Student: What is the starting design, and how does it sit on its target?

The target, a cysteine hydrolase from Mesoaciditogaceae: MVNEMLSLLIVVDMQNDFVTKGGALYFESAERVKPVVKDIVSDRMSKAFDLIFTKDWHKPDDLEFNLFPPHCIEGSYGSELFDDLKAMVNDFAGAKFVFKRRFSAFYGTDFDRILQNLSPKTVEICGVDTNICVMYTVEELRNRDYDVIVYEDGTGSYDDGLHSFAISQMRDVLGCKIKRWR

The starting design, a 74-residue minibinder: MARMSERMELIAQALERFARLVDDGLASDEHRYFFQQWLEQALEEAEAGGDDTAELREQYRVRLRDFDDALRSR

Predicted starting complex, target first:
Amino acid sequence: MVNEMLSLLIVVDMQNDFVTKGGALYFESAERVKPVVKDIVSDRMSKAFDLIFTKDWHKPDDLEFNLFPPHCIEGSYGSELFDDLKAMVNDFAGAKFVFKRRFSAFYGTDFDRILQNLSPKTVEICGVDTNICVMYTVEELRNRDYDVIVYEDGTGSYDDGLHSFAISQMRDVLGCKIKRWR
Amino acid sequence: MARMSERMELIAQALERFARLVDDGLASDEHRYFFQQWLEQALEEAEAGGDDTAELREQYRVRLRDFDDALRSR
Repeated sequence: MVNEMLSLLIVVDMQNDFVTKGGALYFESAERVKPVVKDIVSDRMSKAFDLIFTKDWHKPDDLEFNLFPPHCIEGSYGSELFDDLKAMVNDFAGAKFVFKRRFSAFYGTDFDRILQNLSPKTVEICGVDTNICVMYTVEELRNRDYDVIVYEDGTGSYDDGLHSFAISQMRDVLGCKIKRWR
Repeated sequence: MARMSERMELIAQALERFARLVDDGLASDEHRYFFQQWLEQALEEAEAGGDDTAELREQYRVRLRDFDDALRSR
């Protein structure tokens, strides 16, 4: 039996500090990504997909802040999913959350264990930033031989060139299927 | 430095980290973009909250210039 219940959607770091105006690491092209991510999540919720949301989640003294300014401090507004998405998932019992302190969703988290338990045939991914947390997470998914679909219009970066580069790397080097939702 | 609010301390720490990237030879366009975005917003918020940011604004100007010089010499 092939059914969508064995499919997984991963939503990477759609948090206020990245995607909401006024966020610590906000980028303007996030405004075109948010509505696409909402549509993907809404559709996959209606189809009983497993959904995993990754959240950048730092203590105030995180050593990462030697390289990047403070952001997504645990418990802050900046660390929450953007308002519309947060409202959507509050009513969805099937949402799981992965709190990560680095770029890959795998580093120092339960993500690998969760994926092994779910054993998805195909992993779909959207979120931000395409060339950072998305790409580094996709690389580790591919190292584990998961089939990956990236929704390129459901991803974004502060730099369109880096976005395009990351998409090409995920397609041409990592063997991902690149799709558009819209 | 006579007195500083908690957010003014965070700005000062970020400026020091930004300077260390130059000193360590790690200046990059990515670090510049993210630190600039954060520092400008944090300074605006501190000003809206009534803090006197003149000294930190001058440090920011100097650090940004030094960072850009480091980027051009790569």

Tutor: All structures and outcomes here are computed, not measured in a lab. The binder's second helix makes most of the contacts. Its Phe34, Phe35 and Trp38 cover a largely nonpolar target patch of Ala24, Leu25, Leu67, Phe68, Pro69 and Pro70. Its His31 also touches Leu67, while Glu30, Tyr33 and Phe34 meet the target's Tyr158. Binder residues Tyr33, Gln37, Trp38 and Gln41 hydrogen-bond to target backbone, and Arg17, on the first helix, rests against the target's Phe65 and Asn66.

Student: Taking that as the reference, is editing the binder's His31 to Arg an upgrade?

Tutor: Yes, a predicted upgrade. Histidine only leans on the target's Leu67. Arginine keeps that contact and adds a hydrogen bond to the Leu67 backbone, probably because its long chain can deliver a donor there. This candidate becomes the reference.

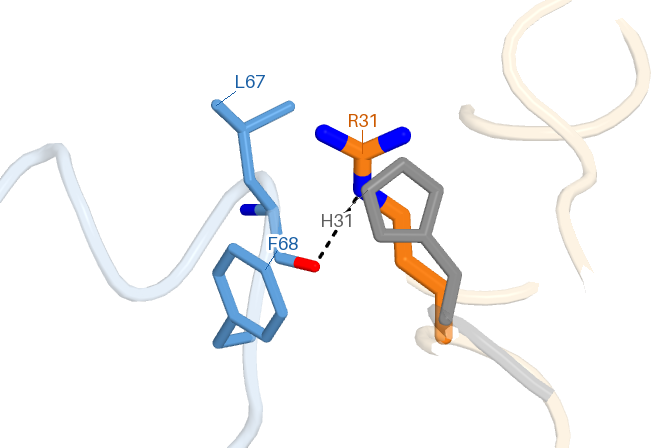
The binder's His31 to Arg near Leu67 and Phe68, with the old side chain gray, the new one orange and target residues blue. Throughout, dashed lines are the polar contacts of just the one model drawn; the discussion ignores those that don't recur across predictions.

Student: Would Leu26 to Pro, Arg31 to Asn and Phe35 to Leu likely compromise the binder's hold?

Tutor: Yes, the predicted hold is far weaker. The candidate has no reliable placement, so its contacts can't be read. In the reference, all three residues touch the target's Leu67, though Leu26, in a binder loop, only grazes it. Shortening positions 31 and 35 may strip that contact, and proline may distort the loop.

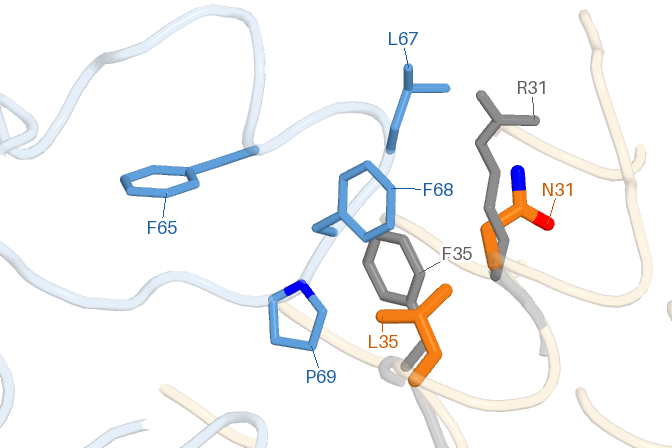
Phe35 to Leu and Arg31 to Asn, with the target's Phe65, Leu67, Phe68 and Pro69.

Student: How's binding affected by Leu21 to Glu, Leu26 to Lys and Gln41 to Ile?

Tutor: Very negatively, in the prediction, and again the binder finds no dependable pose. Both leucines lie by the target's Leu67, where charged replacements plausibly fit poorly. Isoleucine also cannot make Gln41's hydrogen bond to the target's Gly22 backbone. The blame can't be divided.

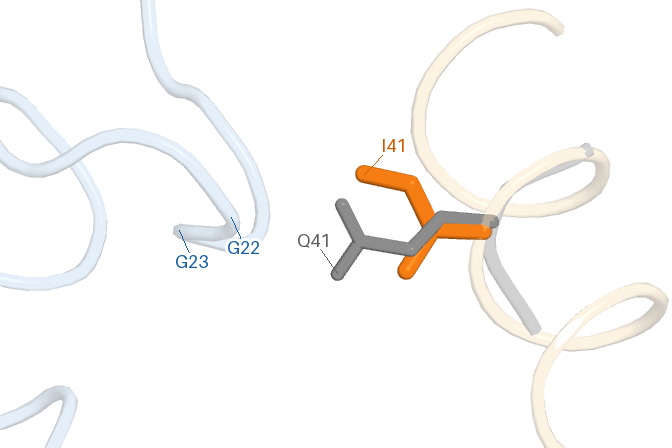
Gln41 to Ile, overlaid on the reference pose, beside the target's Gly22 and Gly23.

Student: Explain what Arg31 to Lys does to binding.

Tutor: It impairs predicted binding. Lysine lies against the target's Leu67 and Phe68 but loses the backbone hydrogen bond. The charge is unchanged, so the reach and shape of arginine's guanidinium group seem to be what count.

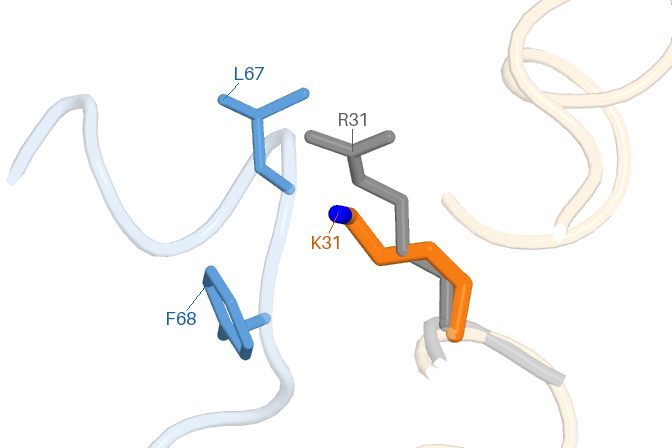
Arg31 to Lys beside the target's Leu67 and Phe68.

Student: Are Arg20 to His, Tyr33 to Leu and Trp38 to Leu likely to make the binder stickier?

Tutor: No, it is predicted to be far less sticky, with no trustworthy pose. Arg20 only brushes the target's Asn66. Tyr33, however, bonds to the target's Tyr26 backbone and touches Tyr158, while Trp38 covers Ala24, Pro69 and Pro70. Losing both rings together is a plausible cause.

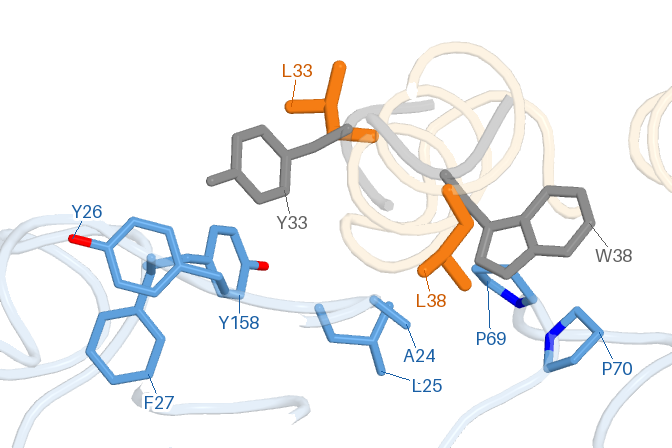
Trp38 to Leu and Tyr33 to Leu, overlaid on the reference pose, with target residues including Ala24, Tyr26, Pro69, Pro70 and Tyr158.

Student: Can Arg20 to Lys, Glu30 to Leu and Trp38 to Phe be regarded as beneficial for engaging the target?

Tutor: No, together they are predicted to be about inconsequential. Lys20 makes no lasting contact, and Leu30 adds the target's Phe68 to its Tyr158 contact. Phe38 stays on Pro69 and Pro70 but gives up Ala24 and the hydrogen bond to Pro70. The binder's Gln37 gains a bond to the Ala24 backbone, while Tyr33 loses its bond and Phe34 leaves Phe68. Gains and losses may cancel, and the reference stands.

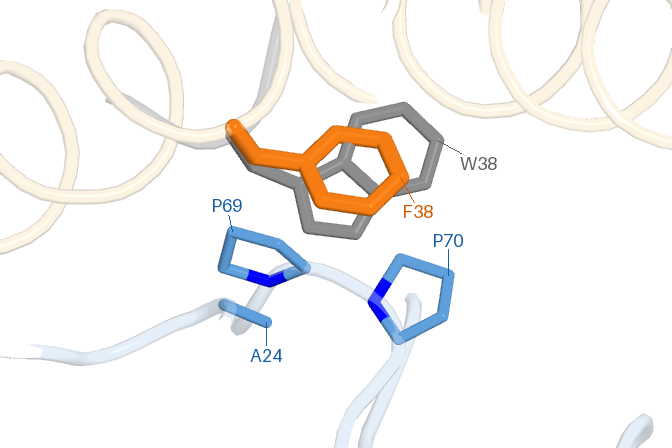
Trp38 to Phe beside the target's Ala24, Pro69 and Pro70.

Student: Is Leu21 to Ser an upgrade?

Tutor: No, a predicted downgrade. From the first helix, Leu21 presses against the target's Leu67, whereas small, polar serine merely skims Asn66. The nonpolar contact between the leucines appears to matter.

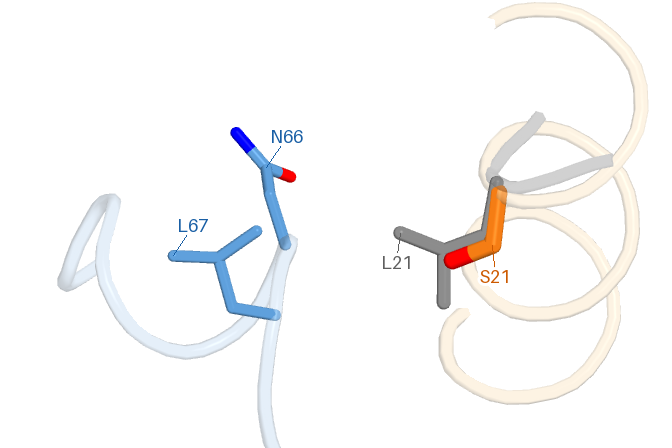
Leu21 to Ser near the target's Asn66 and Leu67.

Student: Would Glu30 to Met, Trp38 to Tyr and Ala42 to Arg likely compromise the hold?

Tutor: Unlikely; the predicted hold tightens. Flexible, nonpolar Met30 reaches the target's Phe68 as well as Tyr158. Tyr38 still covers Ala24, Pro69 and Pro70, without tryptophan's hydrogen bond, and Arg42 grazes Gly22, where alanine had no steady contact. The binder's Gln37 gains the Ala24 backbone bond, while Tyr33 loses its bond, Arg17 leaves Asn66 and Phe34 leaves Phe68. These shifts resemble those of the candidate with Leu30 and Phe38, so contacts don't fully explain the gain. All three edits enter the reference.

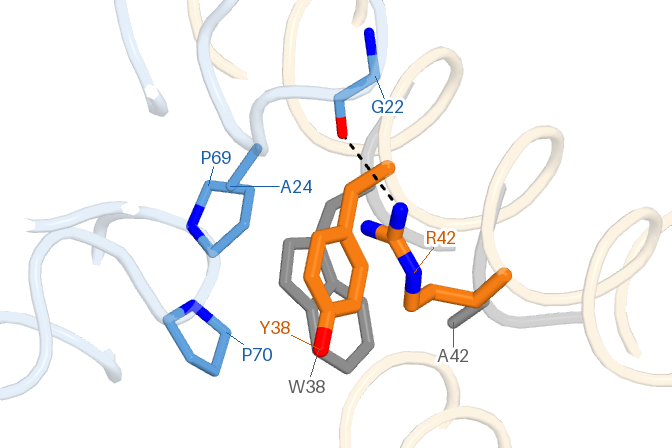
Trp38 to Tyr and Ala42 to Arg, with the target's Gly22, Ala24, Pro69 and Pro70.

Student: How's binding affected by Arg17 to Leu, Phe34 to Leu and Gln41 to Leu?

Tutor: Negatively, by prediction. Position 17 moves from the target's Phe65 to Asn66. Leu34 keeps Leu25 and Pro69 but trades Tyr158 for Phe68, and Leu41 only skims Gly22 through Ala24. The binder's Gln37 loses its Ala24 bond. Leucine may be too short at 34 to span the patch, though that edit isn't isolated.

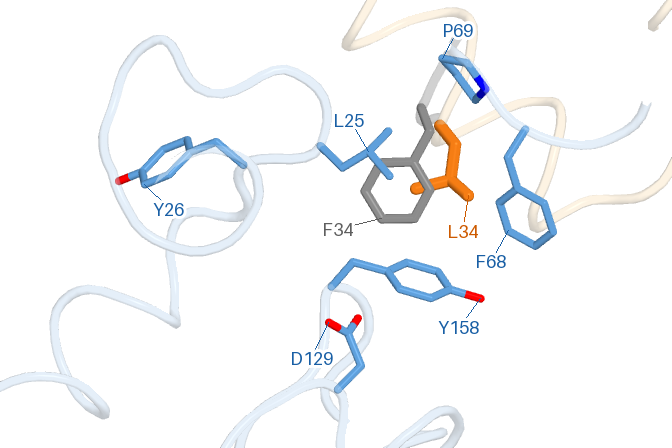
Phe34 to Leu among target residues including Leu25, Phe68, Pro69 and Tyr158.

Student: Explain what Arg20 to Tyr, Phe34 to Tyr and Phe35 to Tyr do to binding.

Tutor: They greatly impair predicted binding. Tyr20 has no stable contact. Tyr34 keeps phenylalanine's contacts and hydrogen-bonds to the target's Asp129, while Tyr35 bonds to the Phe65 backbone but leaves Leu67. The contacts hardly explain so large a drop. Perhaps burying the hydroxyls costs more than their bonds repay.

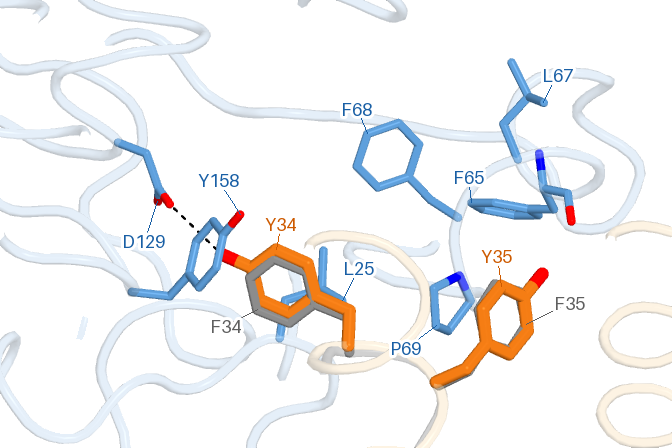
Phe34 to Tyr and Phe35 to Tyr, with target residues including Phe65, Leu67, Pro69 and Asp129.

Student: Is Gln41 to Val likely to make the binder stickier?

Tutor: No, predicted stickiness is about unchanged. In this reference, glutamine rests on the target's Gly22 without a hydrogen bond, and valine just brushes it. That edge contact seems to contribute little. The reference keeps Gln41.

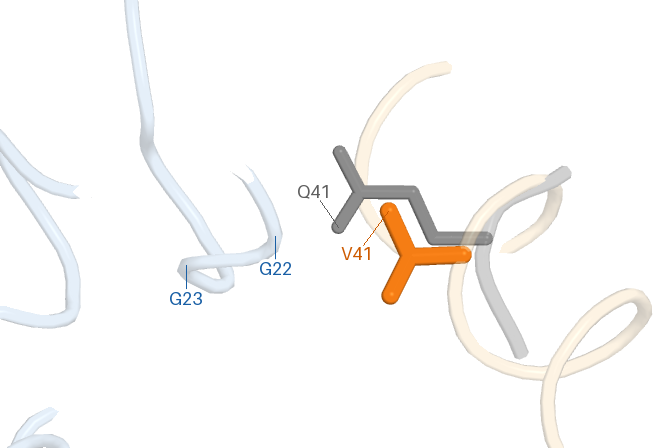
Gln41 to Val beside the target's Gly22 and Gly23.

Student: Can Phe34 to Leu, Phe35 to Val and Tyr38 to Phe be regarded as beneficial?

Tutor: No, they are predicted to be highly detrimental. Leu34 picks up the target's Phe68 but loses Pro69 and Tyr158. Val35 scarcely reaches Pro69, and Phe38 loses Pro70. Although the binder's Arg17 gains Pro70, Leu21 leaves Leu67 and Gln37 loses its backbone bonds. Shrinking the central side chains probably loosens the surrounding fit.

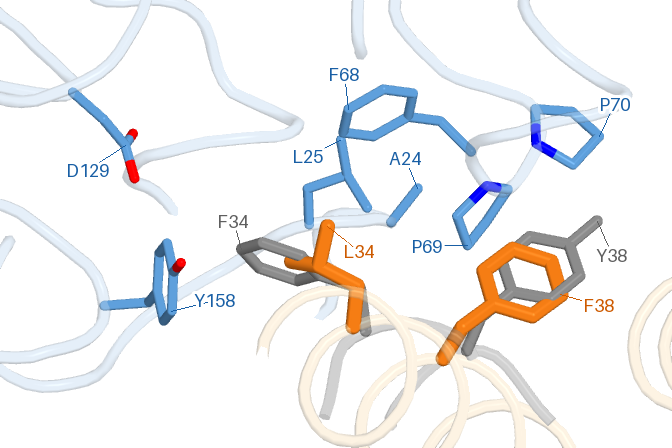
Phe34 to Leu and Tyr38 to Phe, with target residues including Ala24, Leu25, Pro69, Pro70 and Tyr158.

Student: Are Tyr33 to Phe, Phe35 to Trp and Gln41 to Ala an upgrade?

Tutor: Yes, a predicted upgrade. Trp35 keeps the target's Leu67, Phe68 and Pro69 covered, and its ring NH can supply the new hydrogen bond to the Leu67 backbone. Phe33 leaves Tyr158 and only grazes Tyr26, and Ala41 lets go of Gly22. Tryptophan is thus the likeliest contributor, though it isn't tested alone. The reference takes all three edits.

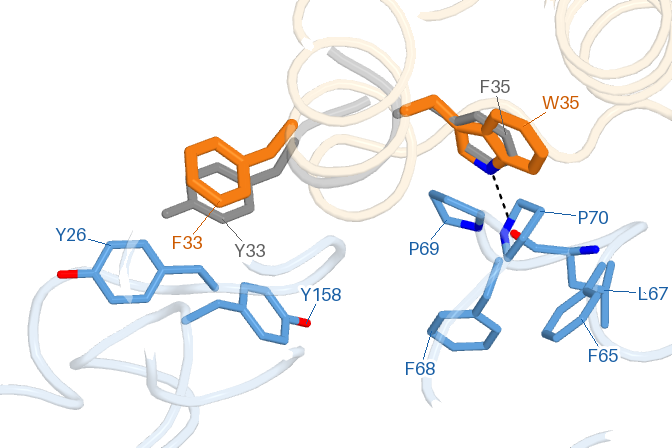
Phe35 to Trp and Tyr33 to Phe, with target residues including Tyr26, Leu67, Phe68, Pro69 and Tyr158.

Student: Would Leu21 to Ala likely compromise the hold?

Tutor: Yes, the modelled hold weakens. Alanine falls short of the target's Leu67, and the binder's Trp35 loses its packing there too. A new hydrogen bond from Arg20 to the target's Asn66 doesn't compensate. Since serine also fares worse, position 21 seems to need nonpolar bulk.

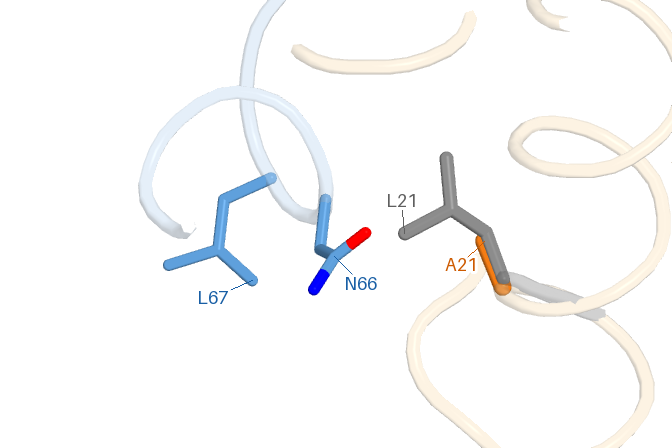
Leu21 to Ala near the target's Asn66 and Leu67.

Student: How's binding affected by Met30 to Val, Trp35 to Tyr and Tyr38 to Pro?

Tutor: Very negatively, as predicted. Val30 keeps the target's Phe68 and Tyr158, but Tyr35 loses both packing and bonding at Leu67. Pro38 abandons the target's Pro69 and Pro70, only grazes Ala24, and may bend the helix. The binder's Arg31 and Gln37 lose their bonds to Leu67 and Ala24, respectively. Arg17 shifts from Phe65 to Pro70, and new contacts from the binder's Leu26 and Phe33 don't make up the loss.

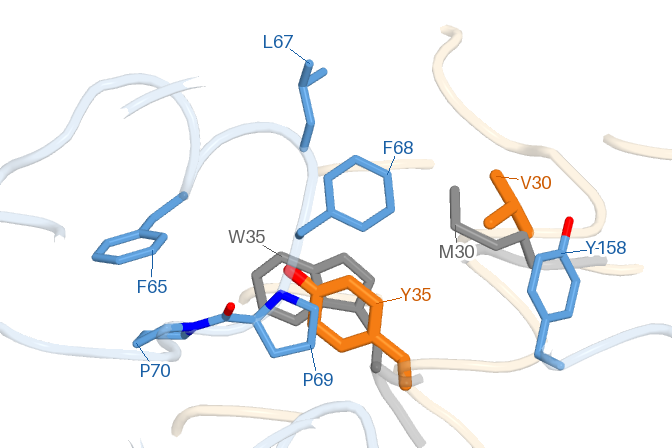
Trp35 to Tyr and Met30 to Val, with target residues including Leu67, Phe68, Pro69 and Tyr158.

Student: Which design is best overall?

Tutor: The reference carrying Met30, Arg31, Phe33, Trp35, Tyr38, Ala41 and Arg42. Its predicted binding is far better than the start's, and its interface is modelled confidently.

Its sequence is: MARMSERMELIAQALERFARLVDDGLASDMRRFFWQQYLEARLEEAEAGGDDTAELREQYRVRLRDFDDALRSR

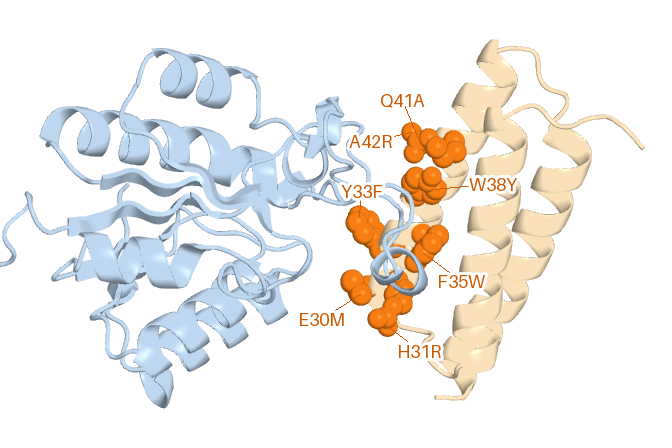
The final complex, with the target pale blue, the binder pale orange and side chains that differ from the start as orange spheres.

Student: What does this target want from a binder?

Tutor: The predictions favor covering its nonpolar patch while hydrogen-bonding to the exposed backbone. The target's Leu67 is central: binder Leu21 supplies bulk against it, and Arg31 and Trp35 both touch it and bond to its backbone. Single edits support leucine at 21 and arginine at 31, while the other preferences rest on combined edits or retained contacts.

The best design has Phe34 spanning the target's Leu25, Pro69 and Tyr158, a ring at 38 over Pro69 and Pro70, and a nonpolar chain at 30 against Phe68 and Tyr158. Its Gln37 bonds to the target's Ala24 and Tyr26 backbone, and Arg17 rests on Phe65. Position 41 appears tolerant.

The predictions argue against small residues at 21 and lysine at 31. Less directly, they disfavor replacing the rings at 34, 35 or 38 with aliphatic side chains, placing tyrosine at 34 or 35, and putting proline in the binding helix.